Mutations in a minibinder against prophage P1 protein 56

The target was prophage P1 protein 56 of Lactobacillus plantarum.

Target sequence: MLLKLNSANEIIEYCEIGTLGEGSIEFLGDLPTDFYDTFLPKKYLLQDESVIANSSYTAPTNDLPTLPPTAEQQALTAMAQQAAEHQQHISSLEKALTALAQGGKN

Starting binder sequence: GPPPYYEAEGNPIEDDGNALVVVPEPTSRDSVRLFLADAKTGERVRQLANITFDDDDDDPAAPVRTRRLTLDYGGRSYPVIVRRYQ

Folding the sequences together gives this model.
Amino acid sequence: MLLKLNSANEIIEYCEIGTLGEGSIEFLGDLPTDFYDTFLPKKYLLQDESVIANSSYTAPTNDLPTLPPTAEQQALTAMAQQAAEHQQHISSLEKALTALAQGGKN
Amino acid sequence: GPPPYYEAEGNPIEDDGNALVVVPEPTSRDSVRLFLADAKTGERVRQLANITFDDDDDDPAAPVRTRRLTLDYGGRSYPVIVRRYQ
């Protein structure tokens, strides 16, 4: 797997297979059991070839904001936008299938 | 403000007669987890990466931020473009 670190050896990105571009390093050691499920940038450090929890880590206070307390119009608008976003995800999957049916990279 | 929206684009990844696609899941305002999912069903089969849209860029307010990855799978390289819309 590849890791990208900042100047404090905090892990800001990982990639299991492939490249993260300039400044990435290869890591072959063991990971914490919950690493993949709980990873956030800076939550872990690379220290002495080991991935460890960052004791200085502060979780972002506003990771994924919830909808504001509702007027019903705001809730309906958010639901419509969510449906449109799901349709975009479905279209991306269908595009991938079409490219496979063409039998090649492009 | 509204949550960030992420999109991943790339050619399907070949897996033993199946096609896999990269699917994003937001983890924070500036980071996204990537999965491989079955192209037919959308079922997530494995976690792949977590990347950031860090601000090496002078324009943190840009409505679209872009990262490019190369994934190595089954002896092939797959370029993937990941976009954050805000």
């Amino acid at each position: 797997m590849l890791l990208k670190l900042n100047s404090a050896n905090e892990i800001i990105e990982y990639c299991e297979i492939g490249t993260l571009g300039e400044g990435s390093i290869e890591f072959l050691g063991d990971l914490p059991t919950d690493f993949y499920d709980t990873f956030l940038p800076k939550k872990y450090l690379l220290q002495d070839e080991s991935v460890i929890a960052n004791s200085s880590y502060t979780a972002p206070t506003n990771d994924l904001p919830t909808l504001p307390p509702t007027a019903e119009q705001q809730a309906l608008t958010a639901m419509a936008q969510q449906a449109a976003e799901h349709q975009q995800h479905i279209s991306s999957l269908e595009k991938a299938l079409t490219a496979l049916a063409q039998g090649g990279k492009n | 403000g509204p949550p960030p929206y992420y999109e991943a684009e790339g050619n399907p990844i070949e897996d033993d007669g199946n096609a896999l696609v990269v699917v994003p899941e937001p983890t924070s305002r500036d980071s996204v987890r990537l999965f491989l999912a079955d192209a037919k069903t959308g079922e997530r089969v494995r976690q792949l990466a977590n990347i950031t849209f860090d601000d090496d860029d002078d324009d943190p307010a840009a409505p679209v931020r872009t990262r490019r990855l190369t994934l190595d799978y089954g002896g092939r390289s797959y370029p993937v473009i990941v976009r954050r819309y805000q």

All structures and outcomes described here were predicted computationally, and none was measured in an experiment.

Round 1. Q47R and N50S, both in binder strand 5, gave a predicted gain over the starting design and were carried forward. Q47 had hydrogen-bonded to target Y14 and D37; arginine instead formed a salt bridge with target E16 while staying against Y36. S50 preserved the backbone pairing with target Y14 and the packing against Y14 and F39. The new charge pair was a plausible source of the gain, although the binder also shifted and this round did not separate the mutations.

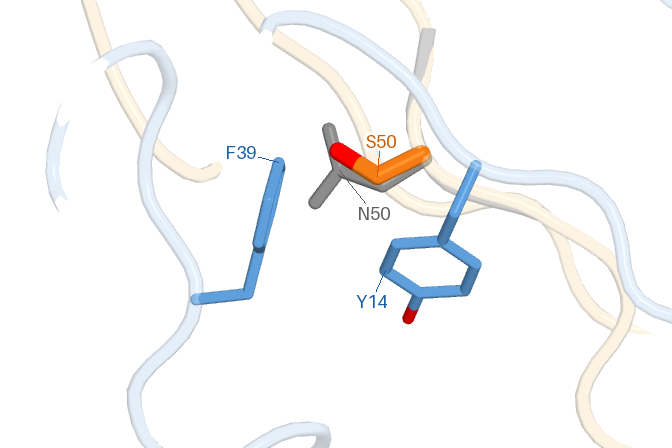
Binder N50S beside target Y14 and F39, with the old side chain in gray (overlaid on the new pose), the new one in orange and target residues in blue. In every panel, a dashed line is a polar contact in that particular model; the text counts only contacts that most of the models share.

Round 2. R29M, in a binder loop, left the prediction about level with the incumbent and was not adopted. A backbone hydrogen bond to target D63 gave way to glancing contact with target D63 and L64 as the binder moved. Neither that bond nor the positive charge appeared essential.

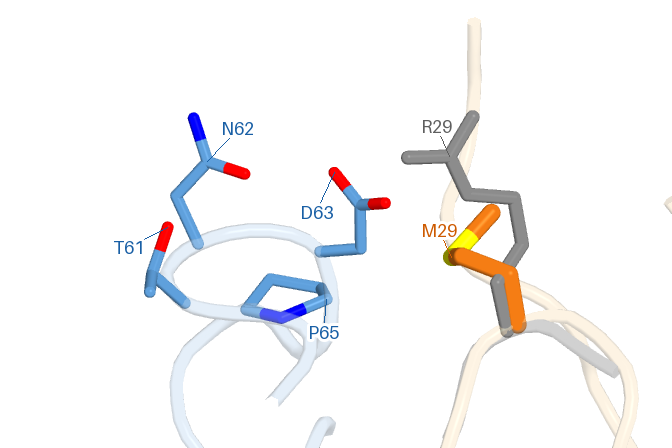
Binder R29M with target T61, N62, D63 and P65.

Round 3. L48I, in strand 5, came out ahead in the prediction and entered the incumbent. Like leucine, isoleucine paired its backbone with target E16 and rested against target I17. The binder resettled, its R33 gaining a hydrogen bond to the backbone of target Y36 and its Y73 drawing away from target I17. Beta-branched residues favor strands, so isoleucine may have steadied the pairing, but the contacts at this position did not explain the gain.

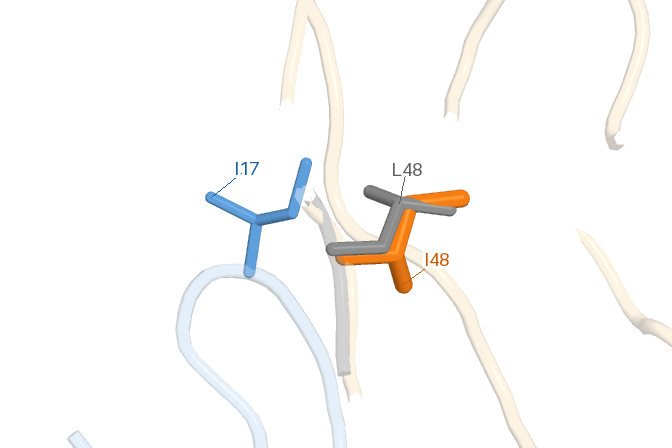
Binder L48I next to target I17.

Round 4. R47A, A49T, L71H and D72N, in strands 5 and 6, produced a large predicted loss and were discarded. Alanine gave up the salt bridge to target E16 and the contact with Y14. Binder H71 only grazed target I17, where leucine had packed, and binder I48 also lost its hold there. A new hydrogen bond from T49 to the backbone of target Y14 evidently did not compensate. Both the missing charge pair and the thinner nonpolar cover of I17 may have contributed.

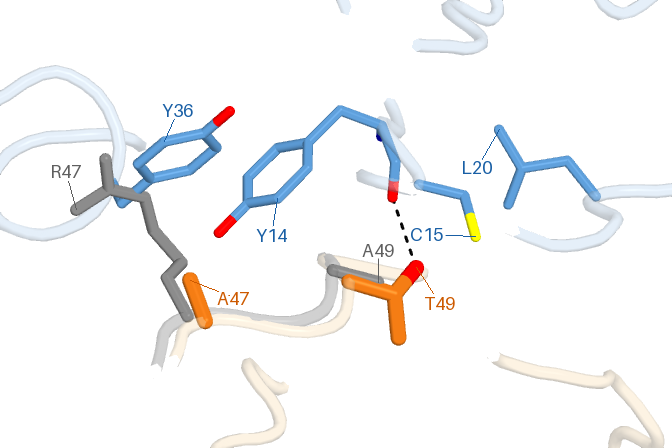
Binder R47A and A49T among target Y14, C15, L20 and Y36.

Round 5. A19L, in strand 3, was expected to hurt, so the incumbent stood. Neither residue made a steady contact with the target, leaving no direct explanation. The effect may have been indirect: the binder changed position, and its T52 and R67 lost hydrogen bonds to the backbones of target I12 and L20, respectively.

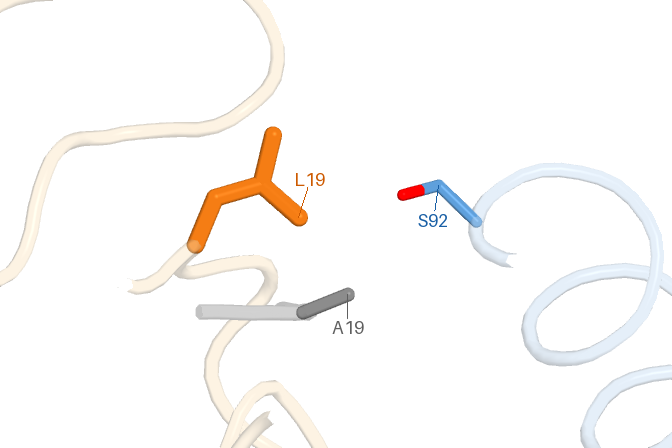
Binder A19L shown with target S92.

Round 6. P4V, P24I, S28T and T52A together yielded a predicted gain, and all were kept. V4, in the binder's N-terminal loop, reached target P65, a suitable nonpolar partner. In strand 3, I24 stayed out of steady contact, and T28 lay against target P60 whereas serine had met D63. In strand 5, A52 retained a backbone hydrogen bond to target E13 but surrendered threonine's contacts with I12 and P41. With the binder repositioned, its R33 bonded to the backbones of target D37 and F39 instead of Y36. No single mutation could be credited.

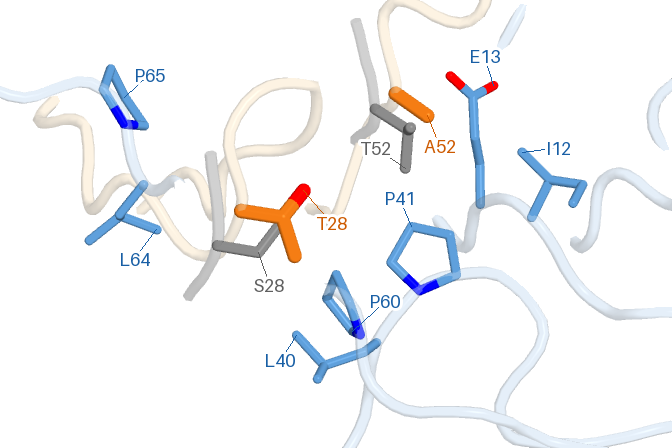
Binder T52A and S28T with target I12, E13, L40, P41, P60, L64 and P65.

Round 7. S31M, R46L, A52I and L71T, across strands 4 to 6, came out behind in the prediction and were dropped. M31 extended its packing from target P41 to F39 and L40, and I52 lay against target I12, E13 and P41. L46 still met target I17, while T71 exchanged packing there for a hydrogen bond to its backbone. However, the binder moved, losing the salt bridge from its R47 to target E16 and the bonds from its R67 and D72 to the backbones of target L20 and I17. The added bulk may have displaced these polar contacts.

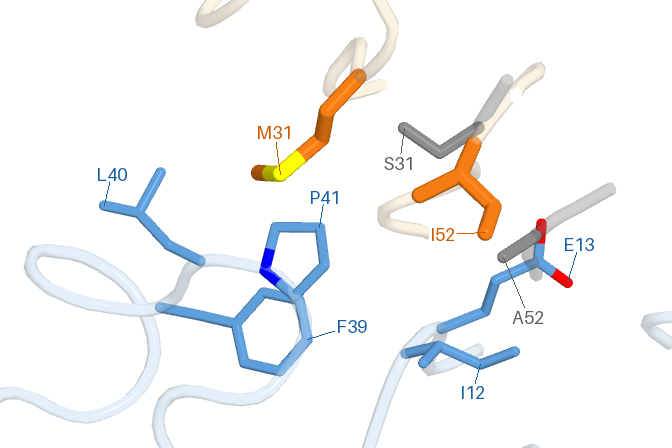
Binder A52I and S31M beside target I12, E13, F39, L40 and P41.

Round 8. R44A and S50L made no appreciable difference to the prediction and were not retained. Binder loop position 44 had no steady target contact either way. In strand 5, L50 kept serine's contacts and also reached target P41, while binder R33 lost its bonds to the target backbone. These changes may have offset each other, or may each have mattered little.

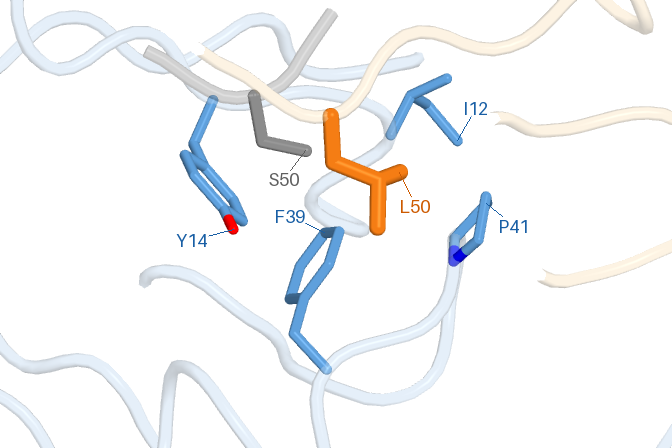
Binder S50L among target I12, Y14, F39 and P41.

Round 9. R29K, R33Y, R47A and D72L led to a predicted loss, and the incumbent remained. In strand 4, Y33 did not reproduce arginine's hydrogen bonds to the backbones of target D37 and F39. A47 forfeited the salt bridge to target E16 and close packing with Y14 and Y36, and K29 left target D63. Because L72 preserved the contacts with target I17 and G18, the arginine replacements seemed the likelier cause.

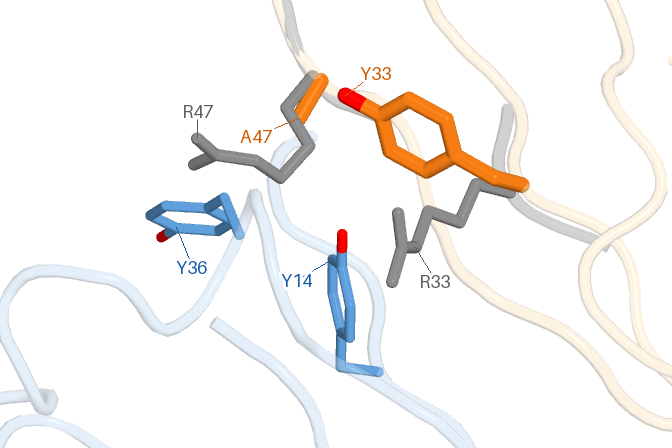
Binder R47A and R33Y near target Y14 and Y36.

Round 10. R29W and A49V were expected to hurt and were set aside. Tryptophan lay against target P65 rather than D63, and binder V4 lost its own contact with P65, suggesting competition for that surface. V49 met target C15 as alanine had, while binder R33 switched from the backbones of target D37 and F39 to that of Y36. Either mutation could have been responsible.

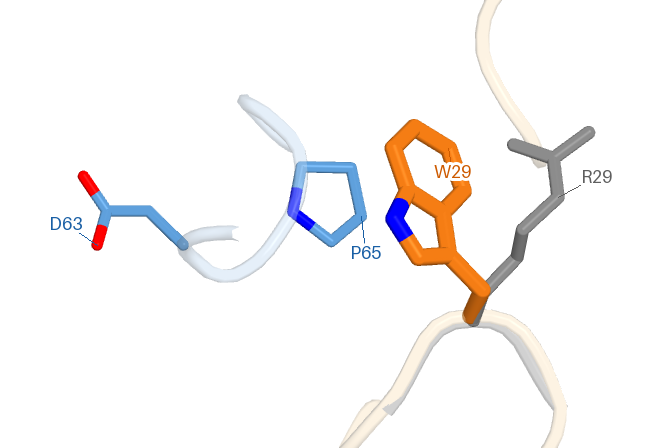
Binder R29W with target D63 and P65.

Round 11. With R67M and L69F, both in strand 6, the design fell behind the incumbent in the prediction and was not kept. Although close to the like charge of target K4, R67 had formed a salt bridge with target E13 and a hydrogen bond to the backbone of L20. Methionine supplied neither. F69 added packing against target C15 and T19, which apparently did not make up for the lost polar contacts.

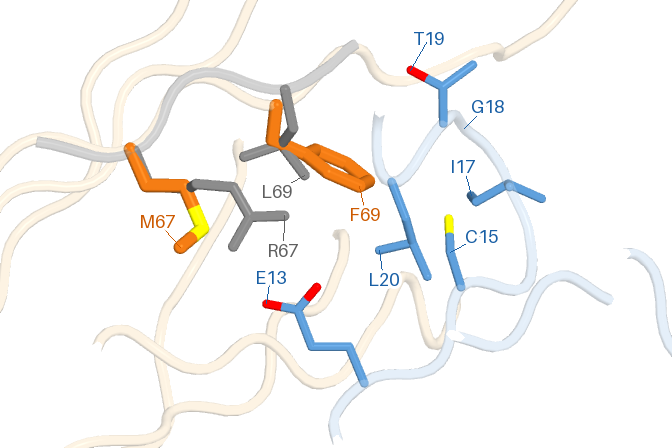
Binder R67M and L69F alongside target E13, C15 and I17 to L20.

Round 12. R47Q, a return to the starting residue, gave a predicted loss, so arginine stayed. Glutamine hydrogen-bonded to target Y14 and remained against Y36, but being neutral it could not form the salt bridge with target E16. No other contacts changed, making this the cleanest evidence that the site favored a long, positively charged side chain.

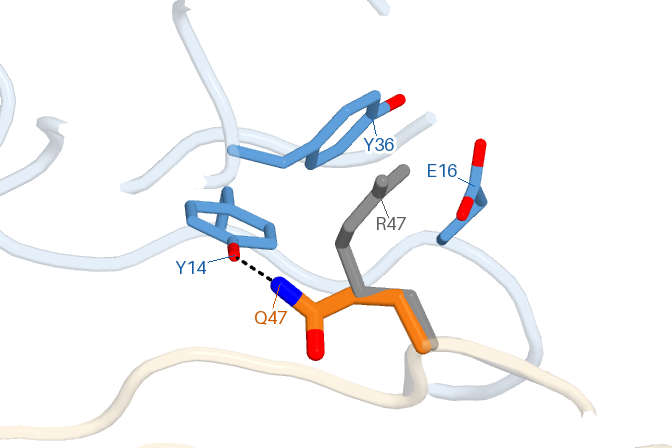
Binder R47Q beside target Y14, E16 and Y36.

Round 13. R29Y and R46F came out behind in the prediction and were rejected. The arginines had rested against target D63 and I17, respectively, whereas the rings only brushed them. Also lost were the contact of binder V4 with target P65, the salt bridge of binder R47, and the bond from binder R67 to target L20. The rigid rings may have fitted less readily than flexible chains, disturbing contacts farther away.

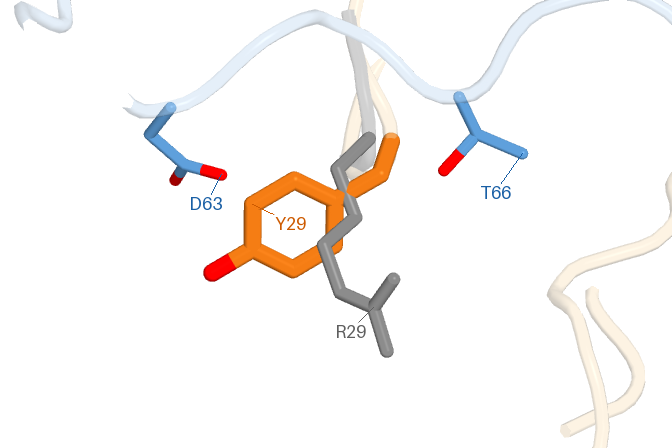
Binder R29Y near target D63 and T66.

Round 14. Y6Q and R67H resulted in a predicted loss, leaving the incumbent unchanged. In strand 1, glutamine gave up tyrosine's packing against target P65, and binder V4 lost that contact too. H67 hydrogen-bonded to target E13, but this shorter, mostly neutral residue kept neither the salt bridge nor the bond to target L20. Removing either the ring-to-proline contact or the charge pair could have accounted for the result.

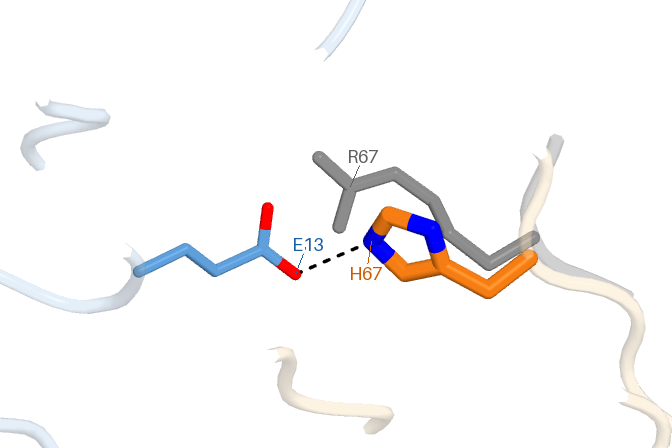
Binder R67H next to target E13.

Round 15. G1N and T70Q were expected to hurt and were not carried forward. The binder's first residue lost its backbone hydrogen bond to target D63, while Q70, in strand 6, maintained the backbone pairing with target T19. The lost terminal bond was one possible cause, and glutamine's weaker preference for strands was another.

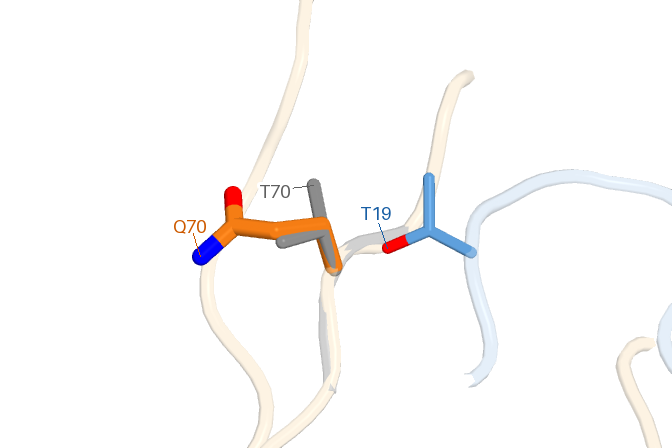
Binder T70Q next to target T19.

Round 16. R33Y, R47E, D72G and Y73I came out far behind in the prediction and were discarded. E47 placed a negative charge where arginine had paired with target E16, and Y33 lacked the bonds to target D37 and F39. G72 lost the backbone pairing with target I17, perhaps because glycine loosened strand 6, and binder R67 let go of target L20. Closer packing of I73 against target I17 did not offset these combined losses.

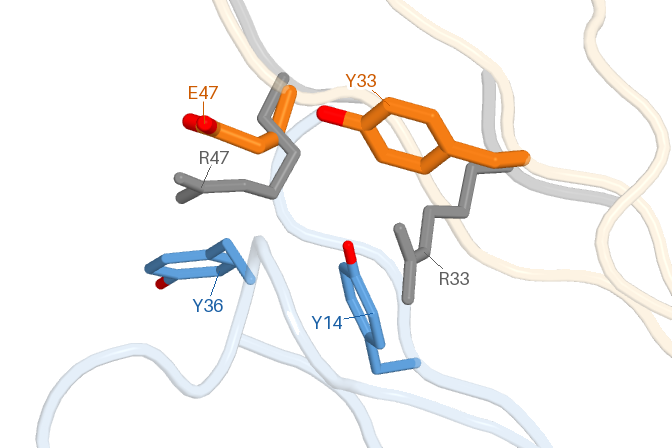
Binder R47E and R33Y with target Y14 and Y36.

Round 17. T28L, R33W, S50L and D72H brought a large predicted loss, and the incumbent was retained. The leucines widened their contacts, L28 to target L40 and D63 and L50 to target P41, while H72 kept those of aspartate. W33 lay against target Y14 and F39 without arginine's hydrogen bonds. As the binder shifted, its R47 lost contact with target Y14 and its V4 with target P65. Crowding by tryptophan was a plausible cause, but was not tested alone.

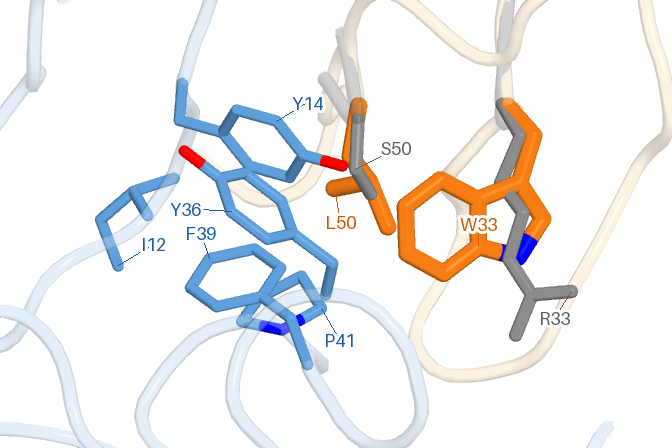
Binder S50L and R33W among target I12, Y14, Y36, F39 and P41.

The best design overall was the incumbent from round 6, which came out far ahead of the start in the prediction and had a confidently modelled interface. It carried P4V, P24I, S28T, Q47R, L48I, N50S and T52A.

Final binder sequence: GPPVYYEAEGNPIEDDGNALVVVIEPTTRDSVRLFLADAKTGERVRRIASIAFDDDDDDPAAPVRTRRLTLDYGGRSYPVIVRRYQ

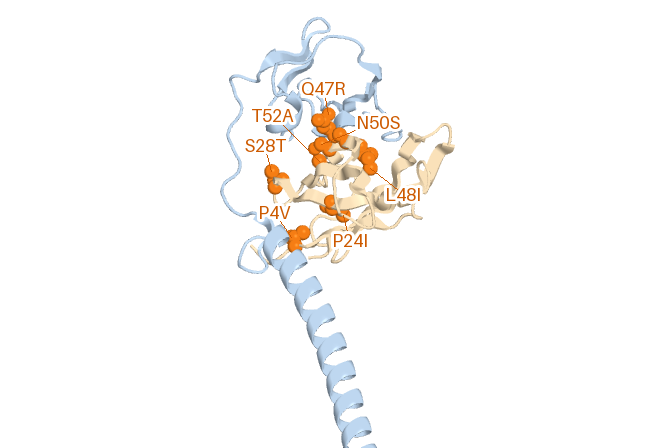
The whole final complex, with the target in pale blue, the binder in pale orange and the side chains that differ from the start as orange spheres.

The predictions favored a binder that paired its backbone with the target segment from Y14 to T19, using positions 48 and 50 against target E16 and Y14, and positions 70 and 72 against target T19 and I17. The best-supported side-chain preferences were arginine at binder position 47, bridging to target E16 while lying against Y14 and Y36, and isoleucine over leucine at position 48. Evidence from combined mutations also favored arginine at 67 for target E13 and L20, arginine at 33 for the target backbone around D37, leucine at 71 for target I17, and valine at 4 and tyrosine at 6 for target P65.

Alanine at binder positions 49 and 52 featured in the favored design, and larger replacements for it appeared only in losing combinations. Methionine at 29 was tolerated, as was leucine at 50 alongside R44A. The predictions disfavored neutral or acidic residues at 47, leucine at 19, and combinations that put aromatic rings at 29 or 33 or replaced D72. Extra bulk was not expected to help when it came at the expense of the salt bridges and the hydrogen bonds to the target backbone.